The target is thioredoxin from a Chloroflexota bacterium.

Target sequence: MAEVEYITKNDFETKVLGSELPVLVDFTAAWCGPCKMVSPLVEELAGDWEGKARVYKMDVDSNPNLPVQYGVMGIPALLLFVKGAVAARVAGFKPKKQLLKTFESHL

Starting nanobody, numbered sequentially along the chain: QVQLQESGGGLVQPGGSLRLSCAASGFTFSIILMRWYRQAPGEEREFVAFIKWDGSEINYADSVKGRFTISRDNGKNTLYLQMNSLKPEDTAVYFCVAYSGDGFWSWGQGTQVTVSS

Backbone model:
């Protein structure tokens, strides 16, 4: 099981926008109930996508501006960045099958 | 249905003060984290402050720290922002924001604050 690294606004440009691979970012918070249901799915995707995409989490309480700048108006939210731009997004909890359907065509 | 109504905005001179209020209904206010954001013309929305449901954790943006005070009255379902030592760069529409327990944020309509000489 791959542990998913947390990033901050300070890492975002280098690790997400500057990445050679697609990057999935899980916008989350510790107090968020539905986020706890999404987290194990995100960990599975990180393992499944090893070598094909990078997967990170960002805490929206510690990083309150950046998610809003990308139109994240609530959590959980999953955004896939490809070559520095958002290619796809999912809001709220969705089962793994729907996450794969949404994101895999962009990998 | 979540409703948030901001009030207390207006025109004020630099160095002045305003107190914003946000009246909340349609959810259990006392268990919800509340935030203030602002948006100046042509700018992105910017975080101002947040306060945890019980008041135990409070954070401010660096640009307002020491000048603004966030507070809440759970008995009145109201969020407040006391803004002191106002500067022209504080000019913006101010929004209160609630996480309504289903994982999505609810945003108010905003109240205009204008700081000019």

Every structure here is computed, and every statement about binding comes from a prediction of the interface, not from a measurement.

The first step makes four edits together: I58→T in CDR2, and G101→S, F104→R and W105→F in CDR3. Predicted affinity increases. The starting nanobody cannot be placed on the target with any confidence, whereas this one settles into a defined position. Its F105 lies against the target's M73, G74 and I75, a nonpolar stretch of loop that suits an aromatic ring, and forms a main-chain hydrogen bond with M73. The binder's S101 makes another, backbone to backbone, with the target's G33. R104 only grazes the target's M73 and G74, and T58 makes no lasting contact.

F105 has the most convincing contacts, but the edits arrive together, so we cannot credit any one of them. All four are carried forward in the parent sequence, the best design so far, against which the next edit is judged.

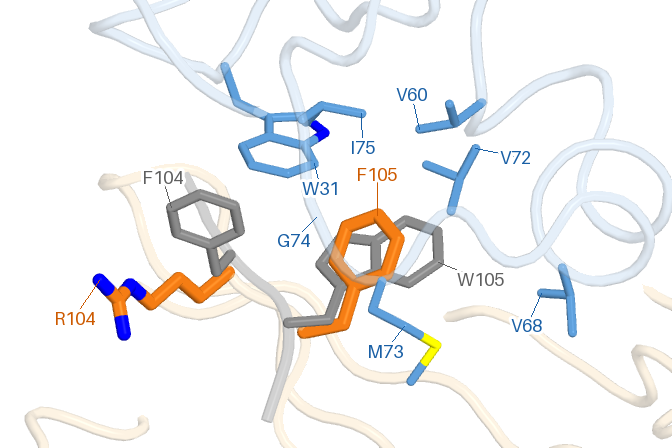
The binder's W105→F and F104→R edits near target residues including V72, M73, G74 and I75, with old side chains in gray, new ones in orange and the target's residues in blue. Dashes in these pictures mark polar contacts in a single prediction; the text follows the consensus of the predictions, so the two can differ.

Next comes D102→V in CDR3, and predicted affinity decreases sharply. In the parent sequence, D102 only brushes the target's P34 and I75. Those are nonpolar neighbors, so valine might seem the better match, yet with it the model no longer finds a reliable binding position. Such light contacts do not account for the loss. Aspartate often sits comfortably in turns, while β-branched valine prefers an extended backbone, so the edit may disturb the shape of the loop. D102 stays.

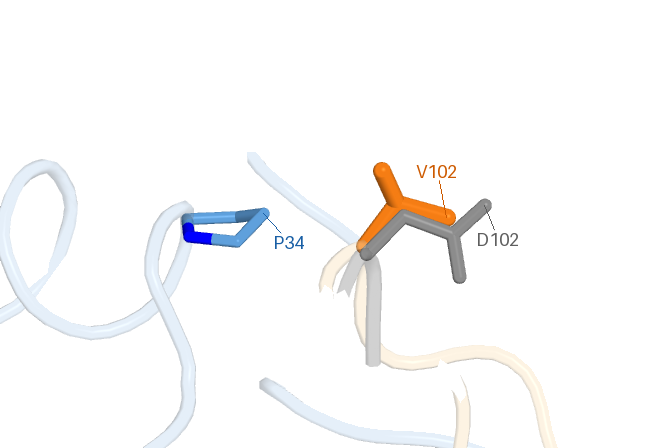
The binder's D102→V edit, shown with the target's P34.

With S100→L, also in CDR3, predicted affinity increases. Serine and leucine both make only glancing contact with the target's W31, so there is no new interaction to point to. The larger, nonpolar side chain may help hold CDR3 in shape by packing within the nanobody, though that is an inference. L100 joins the parent sequence.

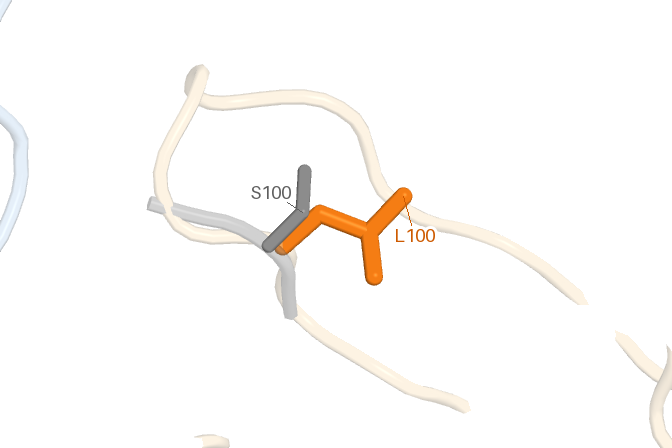
The binder's S100→L edit, with no target residue close enough to be drawn.

The following step tries G103→R in the same loop and brings a large decrease in predicted affinity. The binder's G103 makes a main-chain hydrogen bond with the target's I75, while the arginine variant has no dependable placement at all. A bond between backbones needs the two chains to come close, and glycine allows this because it has no side chain and can adopt angles that other residues find costly. Arginine probably fails on room, backbone geometry or both. The glycine is kept.

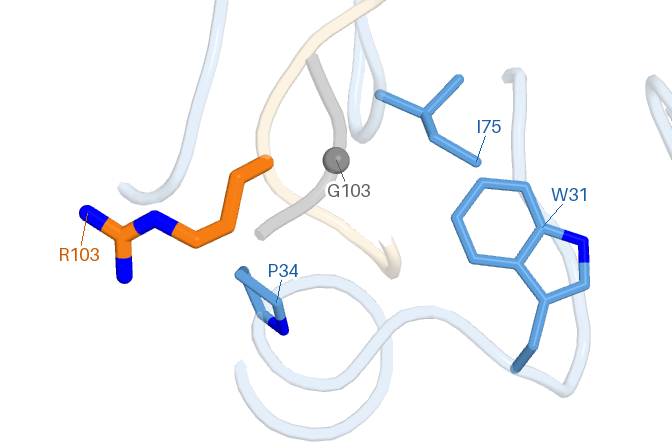
The binder's G103→R variant laid onto the earlier design's pose, with the target's W31, P34 and I75.

Another step combines L33→Y in CDR1 with Y99→L, L100→I and G103→S in CDR3. Predicted affinity decreases steeply. In the parent sequence, the binder's L33 and Y99 both rest against the target's W31, Y99 also reaches the target's V60, and L100 is at the fringe of W31. G103 supplies the backbone bond to the target's I75. With all four replaced, the complex is too uncertain to read contacts from. Losing the glycine is a reasonable suspect, given the previous step, but the surface that meets the tryptophan is remodelled at the same time, so the blame cannot be assigned. None of these edits is retained.

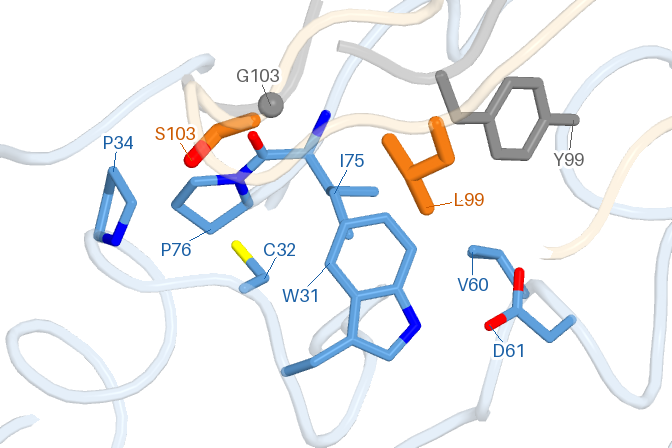
The binder's G103→S and Y99→L edits, with target residues including W31, P34, V60 and I75.

Trimming a CDR1 side chain with I32→A increases predicted affinity. Neither the isoleucine nor the alanine makes a consistent contact with the target. The change appears some way off, where the binder's framework residue W107 now packs against the target's M73, a favorable pairing of an aromatic ring with methionine. Removing bulk from CDR1 may let the nanobody seat itself a little differently, although the contacts do not show how. A32 is carried forward.

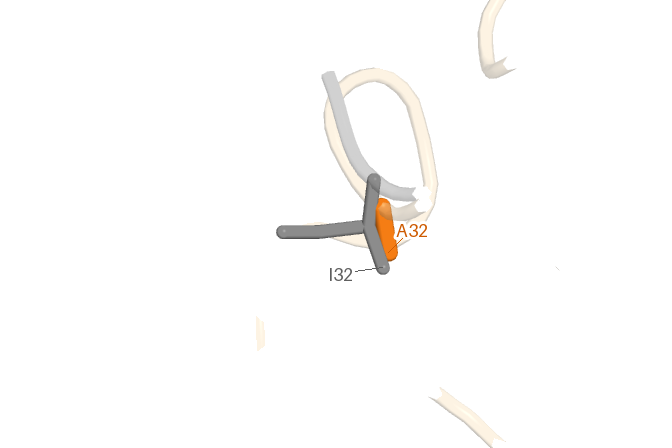
The binder's I32→A edit, with no target residue near enough to appear.

Nearby in CDR1, the next edit is F29→S, and predicted affinity increases. Position 29 does not engage the target before or after, but the interface around it shifts. The binder's A32 now lies against the target's W31. The binder's R35 gives up its salt bridge with the target's D61 and instead packs against that residue and hydrogen bonds to its backbone. The framework's E44 loses contact with the target's Q69.

A phenylalanine at this position usually tucks into the nanobody and anchors CDR1, so serine may free the loop to approach the tryptophan. On that reading, the improved fit outweighs the lost salt bridge. S29 becomes part of the parent sequence.

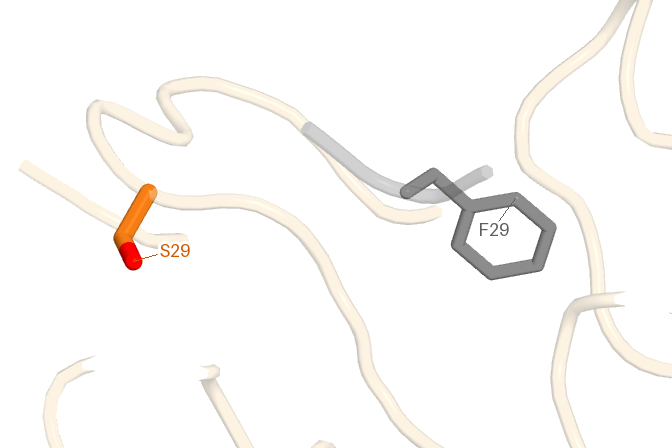
The binder's F29→S edit, with the old binder laid onto the new pose and no target residue close enough to be drawn.

Back in CDR3, S101→P decreases predicted affinity. The main-chain hydrogen bond to the target's G33 is present with either residue, so the contacts offer no direct explanation. Proline can still accept a hydrogen bond through its carbonyl, but it has no amide hydrogen and its ring restricts the backbone, which may strain the neighboring part of the loop. The parent sequence keeps S101.

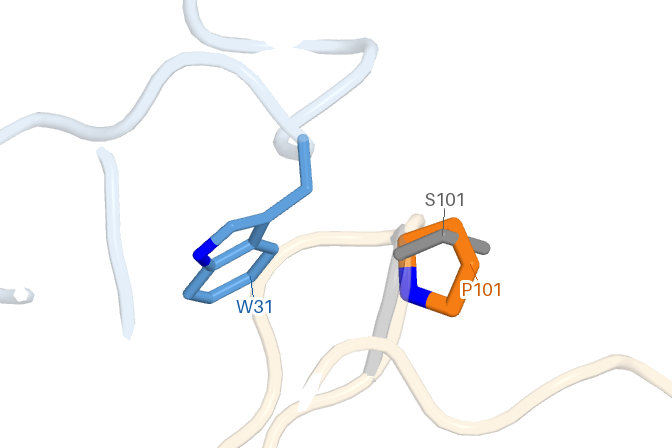
The binder's S101→P edit beside the target's W31.

Shortening the CDR1 leucine with L33→V leaves predicted affinity essentially unchanged. Valine packs against the target's W31 just as leucine does. Around it, the binder's R35 regains its salt bridge with the target's D61, but loses its packing and backbone hydrogen bond there, along with its contact with the target's P64. The binder's F50 picks up contact with the target's D61, and Y99 with the target's V60. These gains and losses seem to cancel, and either aliphatic side chain appears adequate against the tryptophan. With no advantage to valine, L33 remains.

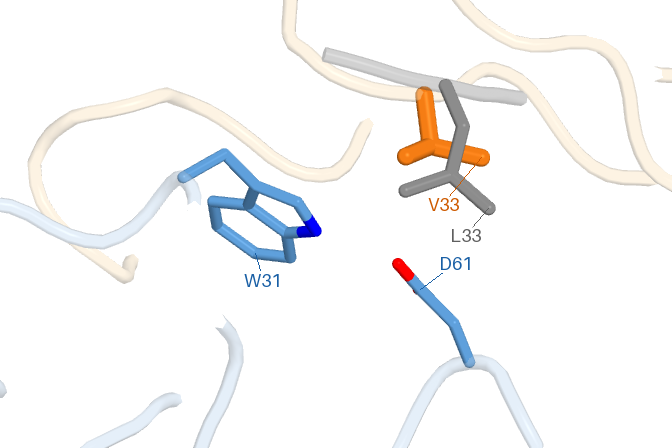
The binder's L33→V edit, with the target's W31 and D61.

G103→R is then tried on the current parent sequence, which now carries A32 and S29. Predicted affinity again decreases by a wide margin. The parent's G103 still bonds to the backbone of the target's I75, and the variant again cannot be docked convincingly. The changes in CDR1 have not made arginine acceptable here, and the edit is discarded.

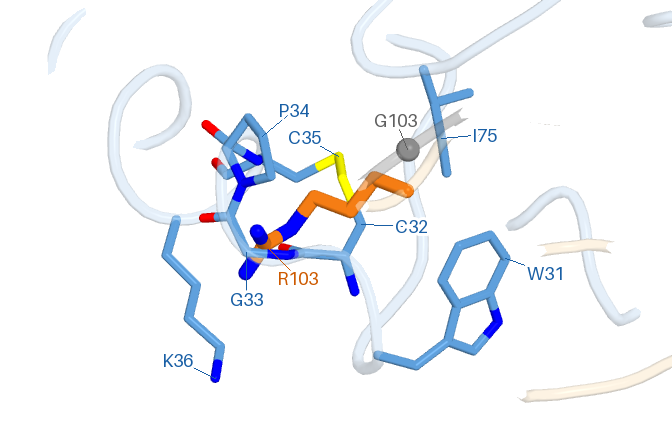
The binder's G103→R variant superimposed on the earlier design's pose, with the target's W31 through K36 and I75.

At the same position, G103→P produces a large decrease in predicted affinity. Where glycine bonds to the main chain of the target's I75, proline leaves the model without a trustworthy complex. It is compact and uncharged, so the trouble at this position probably goes beyond arginine's length or charge. Proline adds bulk right at the backbone, fixes its angle and removes the amide hydrogen, all of which could hinder close pairing with another chain. G103 is retained.

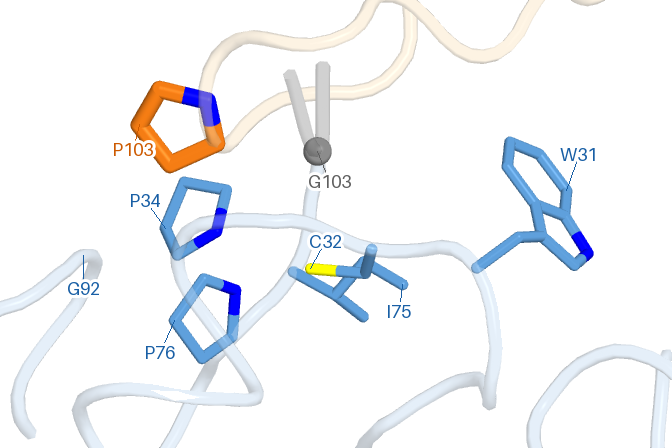
The binder's G103→P edit among target residues including W31, P34, I75 and P76.

In CDR2, the conservative edit K52→R increases predicted affinity. The lysine only just reaches the target's D61, whereas the arginine forms a salt bridge with it. The charge is the same, so the benefit likely comes from reach and geometry: arginine is a little longer, and its flat guanidinium group is well shaped to meet a carboxylate. The target's D61 now has R52 pairing with its charge while the binder's R35 holds its backbone. R52 enters the parent sequence.

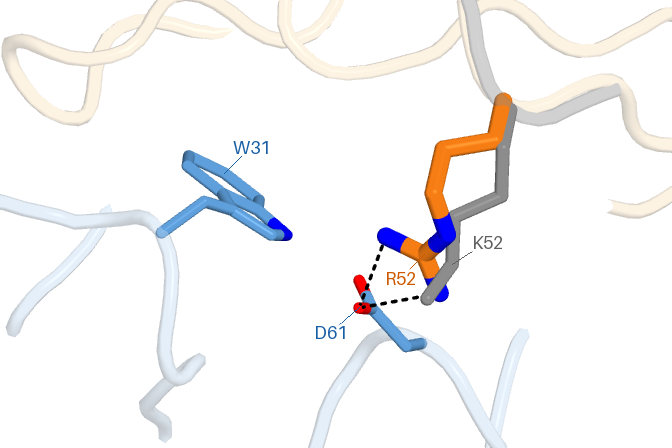
The binder's K52→R edit, shown with the target's W31 and D61.

The next step, Y99→K in CDR3, decreases predicted affinity greatly. Like the tyrosine, the lysine packs against the target's W31, and it adds a salt bridge with the target's D61. The binder's R35 also forms a salt bridge with D61, and its E44 touches the target's Q69 again. However, R52 loses its own salt bridge with D61, and R35 loses both its hydrogen bond to the backbone of the target's V60 and its packing on the target's P64.

The likely reading is that another positive charge crowds an aspartate that is already well served, displacing the arginines from better positions. A thin lysine chain is probably also a poorer partner for tryptophan than a broad aromatic ring. Y99 stays.

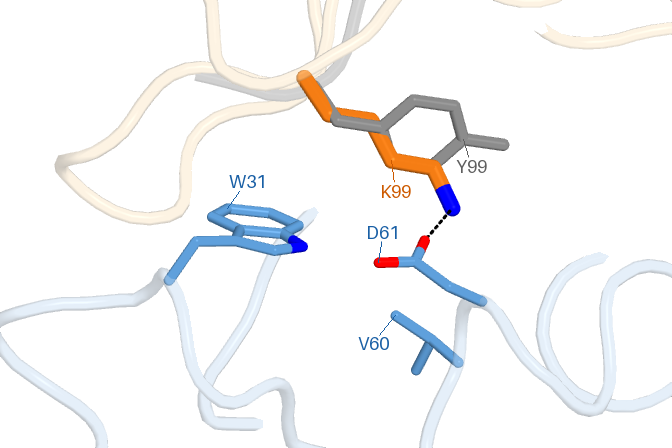
The binder's Y99→K edit, with the target's W31, V60 and D61.

G103→R comes up again, now with R52 in the parent sequence, and the decrease in predicted affinity is again large. Glycine holds its main-chain bond to the target's I75, while the arginine variant has no well-defined position on the target. The new salt bridge in CDR2 does not compensate, which suggests a local constraint in CDR3. The parent sequence is unchanged.

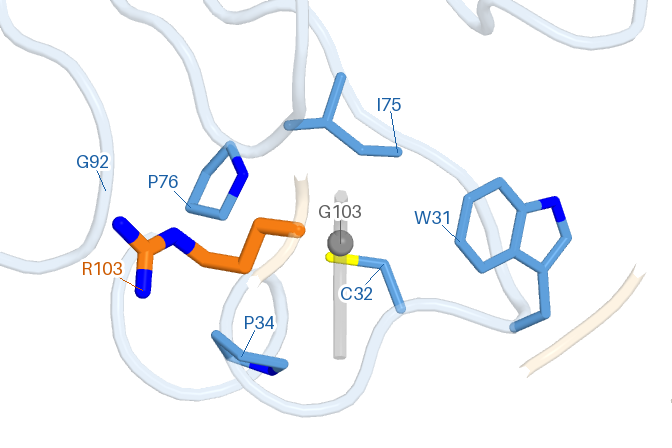
The binder's G103→R edit, with target residues including C32, P34, I75 and G92.

With L100→H in CDR3, predicted affinity decreases. Histidine, like leucine, only skims the target's W31, so the contacts do not distinguish them. Leucine has now done better than both a small polar residue and a larger polar one, consistent with a nonpolar role in supporting the loop. L100 is kept.

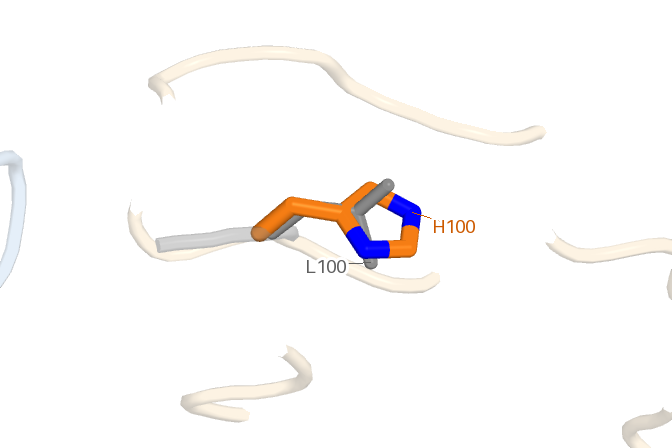
The binder's L100→H edit, with no target residue within drawing distance.

Then comes G103→M, for which predicted affinity decreases heavily. The parent's backbone bond from G103 to the target's I75 gives way to a complex that cannot be modelled reliably. Methionine is flexible and nonpolar, and ought to suit the target's nearby P34 and I75 if there were a pocket to fill. Taken with arginine and proline, it suggests that this position needs glycine's small size or backbone freedom. The edit is dropped.

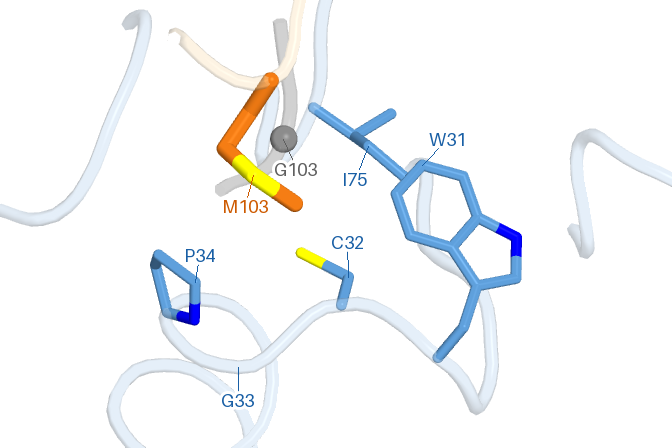
The binder's G103→M edit, with the target's W31, C32, G33, P34 and I75.

The best design overall is the parent sequence as it stands after K52→R. It carries F29→S, I32→A, K52→R, I58→T, S100→L, G101→S, F104→R and W105→F. Its predicted affinity is far higher than that of the starting nanobody, and its interface is modelled with confidence.

Final sequence: QVQLQESGGGLVQPGGSLRLSCAASGFTSSIALMRWYRQAPGEEREFVAFIRWDGSETNYADSVKGRFTISRDNGKNTLYLQMNSLKPEDTAVYFCVAYLSDGRFSWGQGTQVTVSS

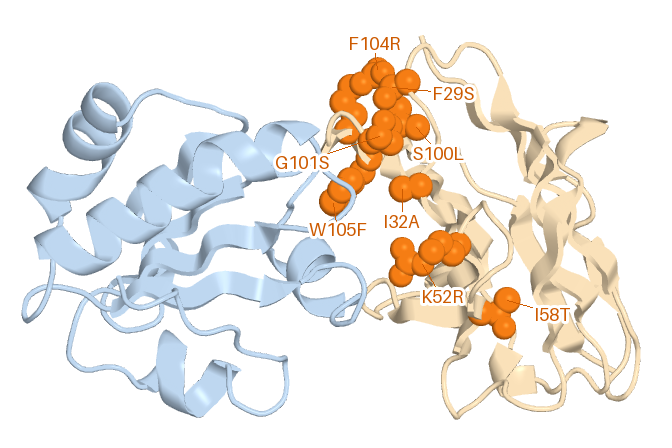
The whole final complex, with the target in pale blue, the binder in pale orange and the side chains that differ from the start as orange spheres.

For this target, the predictions favor a CDR3 that meets the thioredoxin backbone to backbone, with the binder's S101 bonding to the target's G33, G103 to I75 and F105 to M73. They favor glycine at 103 and an aromatic side chain at 105, where phenylalanine covers the target's V60 and V72 through I75. The target's W31 is best met by nonpolar surface: a small alanine at binder position 32, leucine or valine at 33, and tyrosine at 99. Around the target's D61, the preferred arrangement has the binder's R52 making the salt bridge and R35 bonding to the backbone of V60 and D61.

The framework extends the modelled interface, though none of its contacts is tested by an edit. The binder's Y37 and F47 rest on the target's P64, with Y37 hydrogen bonding to that residue's backbone and the backbone of F47 to the target's N65. The binder's Y37, R45 and W107 cover the target's V68, and W107 also reaches M73.

Residues with little or no contact matter too, and the predictions favor serine at binder position 29, leucine at 100 and aspartate at 102. They argue against replacing G103, against lysine at 99 even though it offers a salt bridge, and against valine at 102, proline at 101 and polar residues at 100.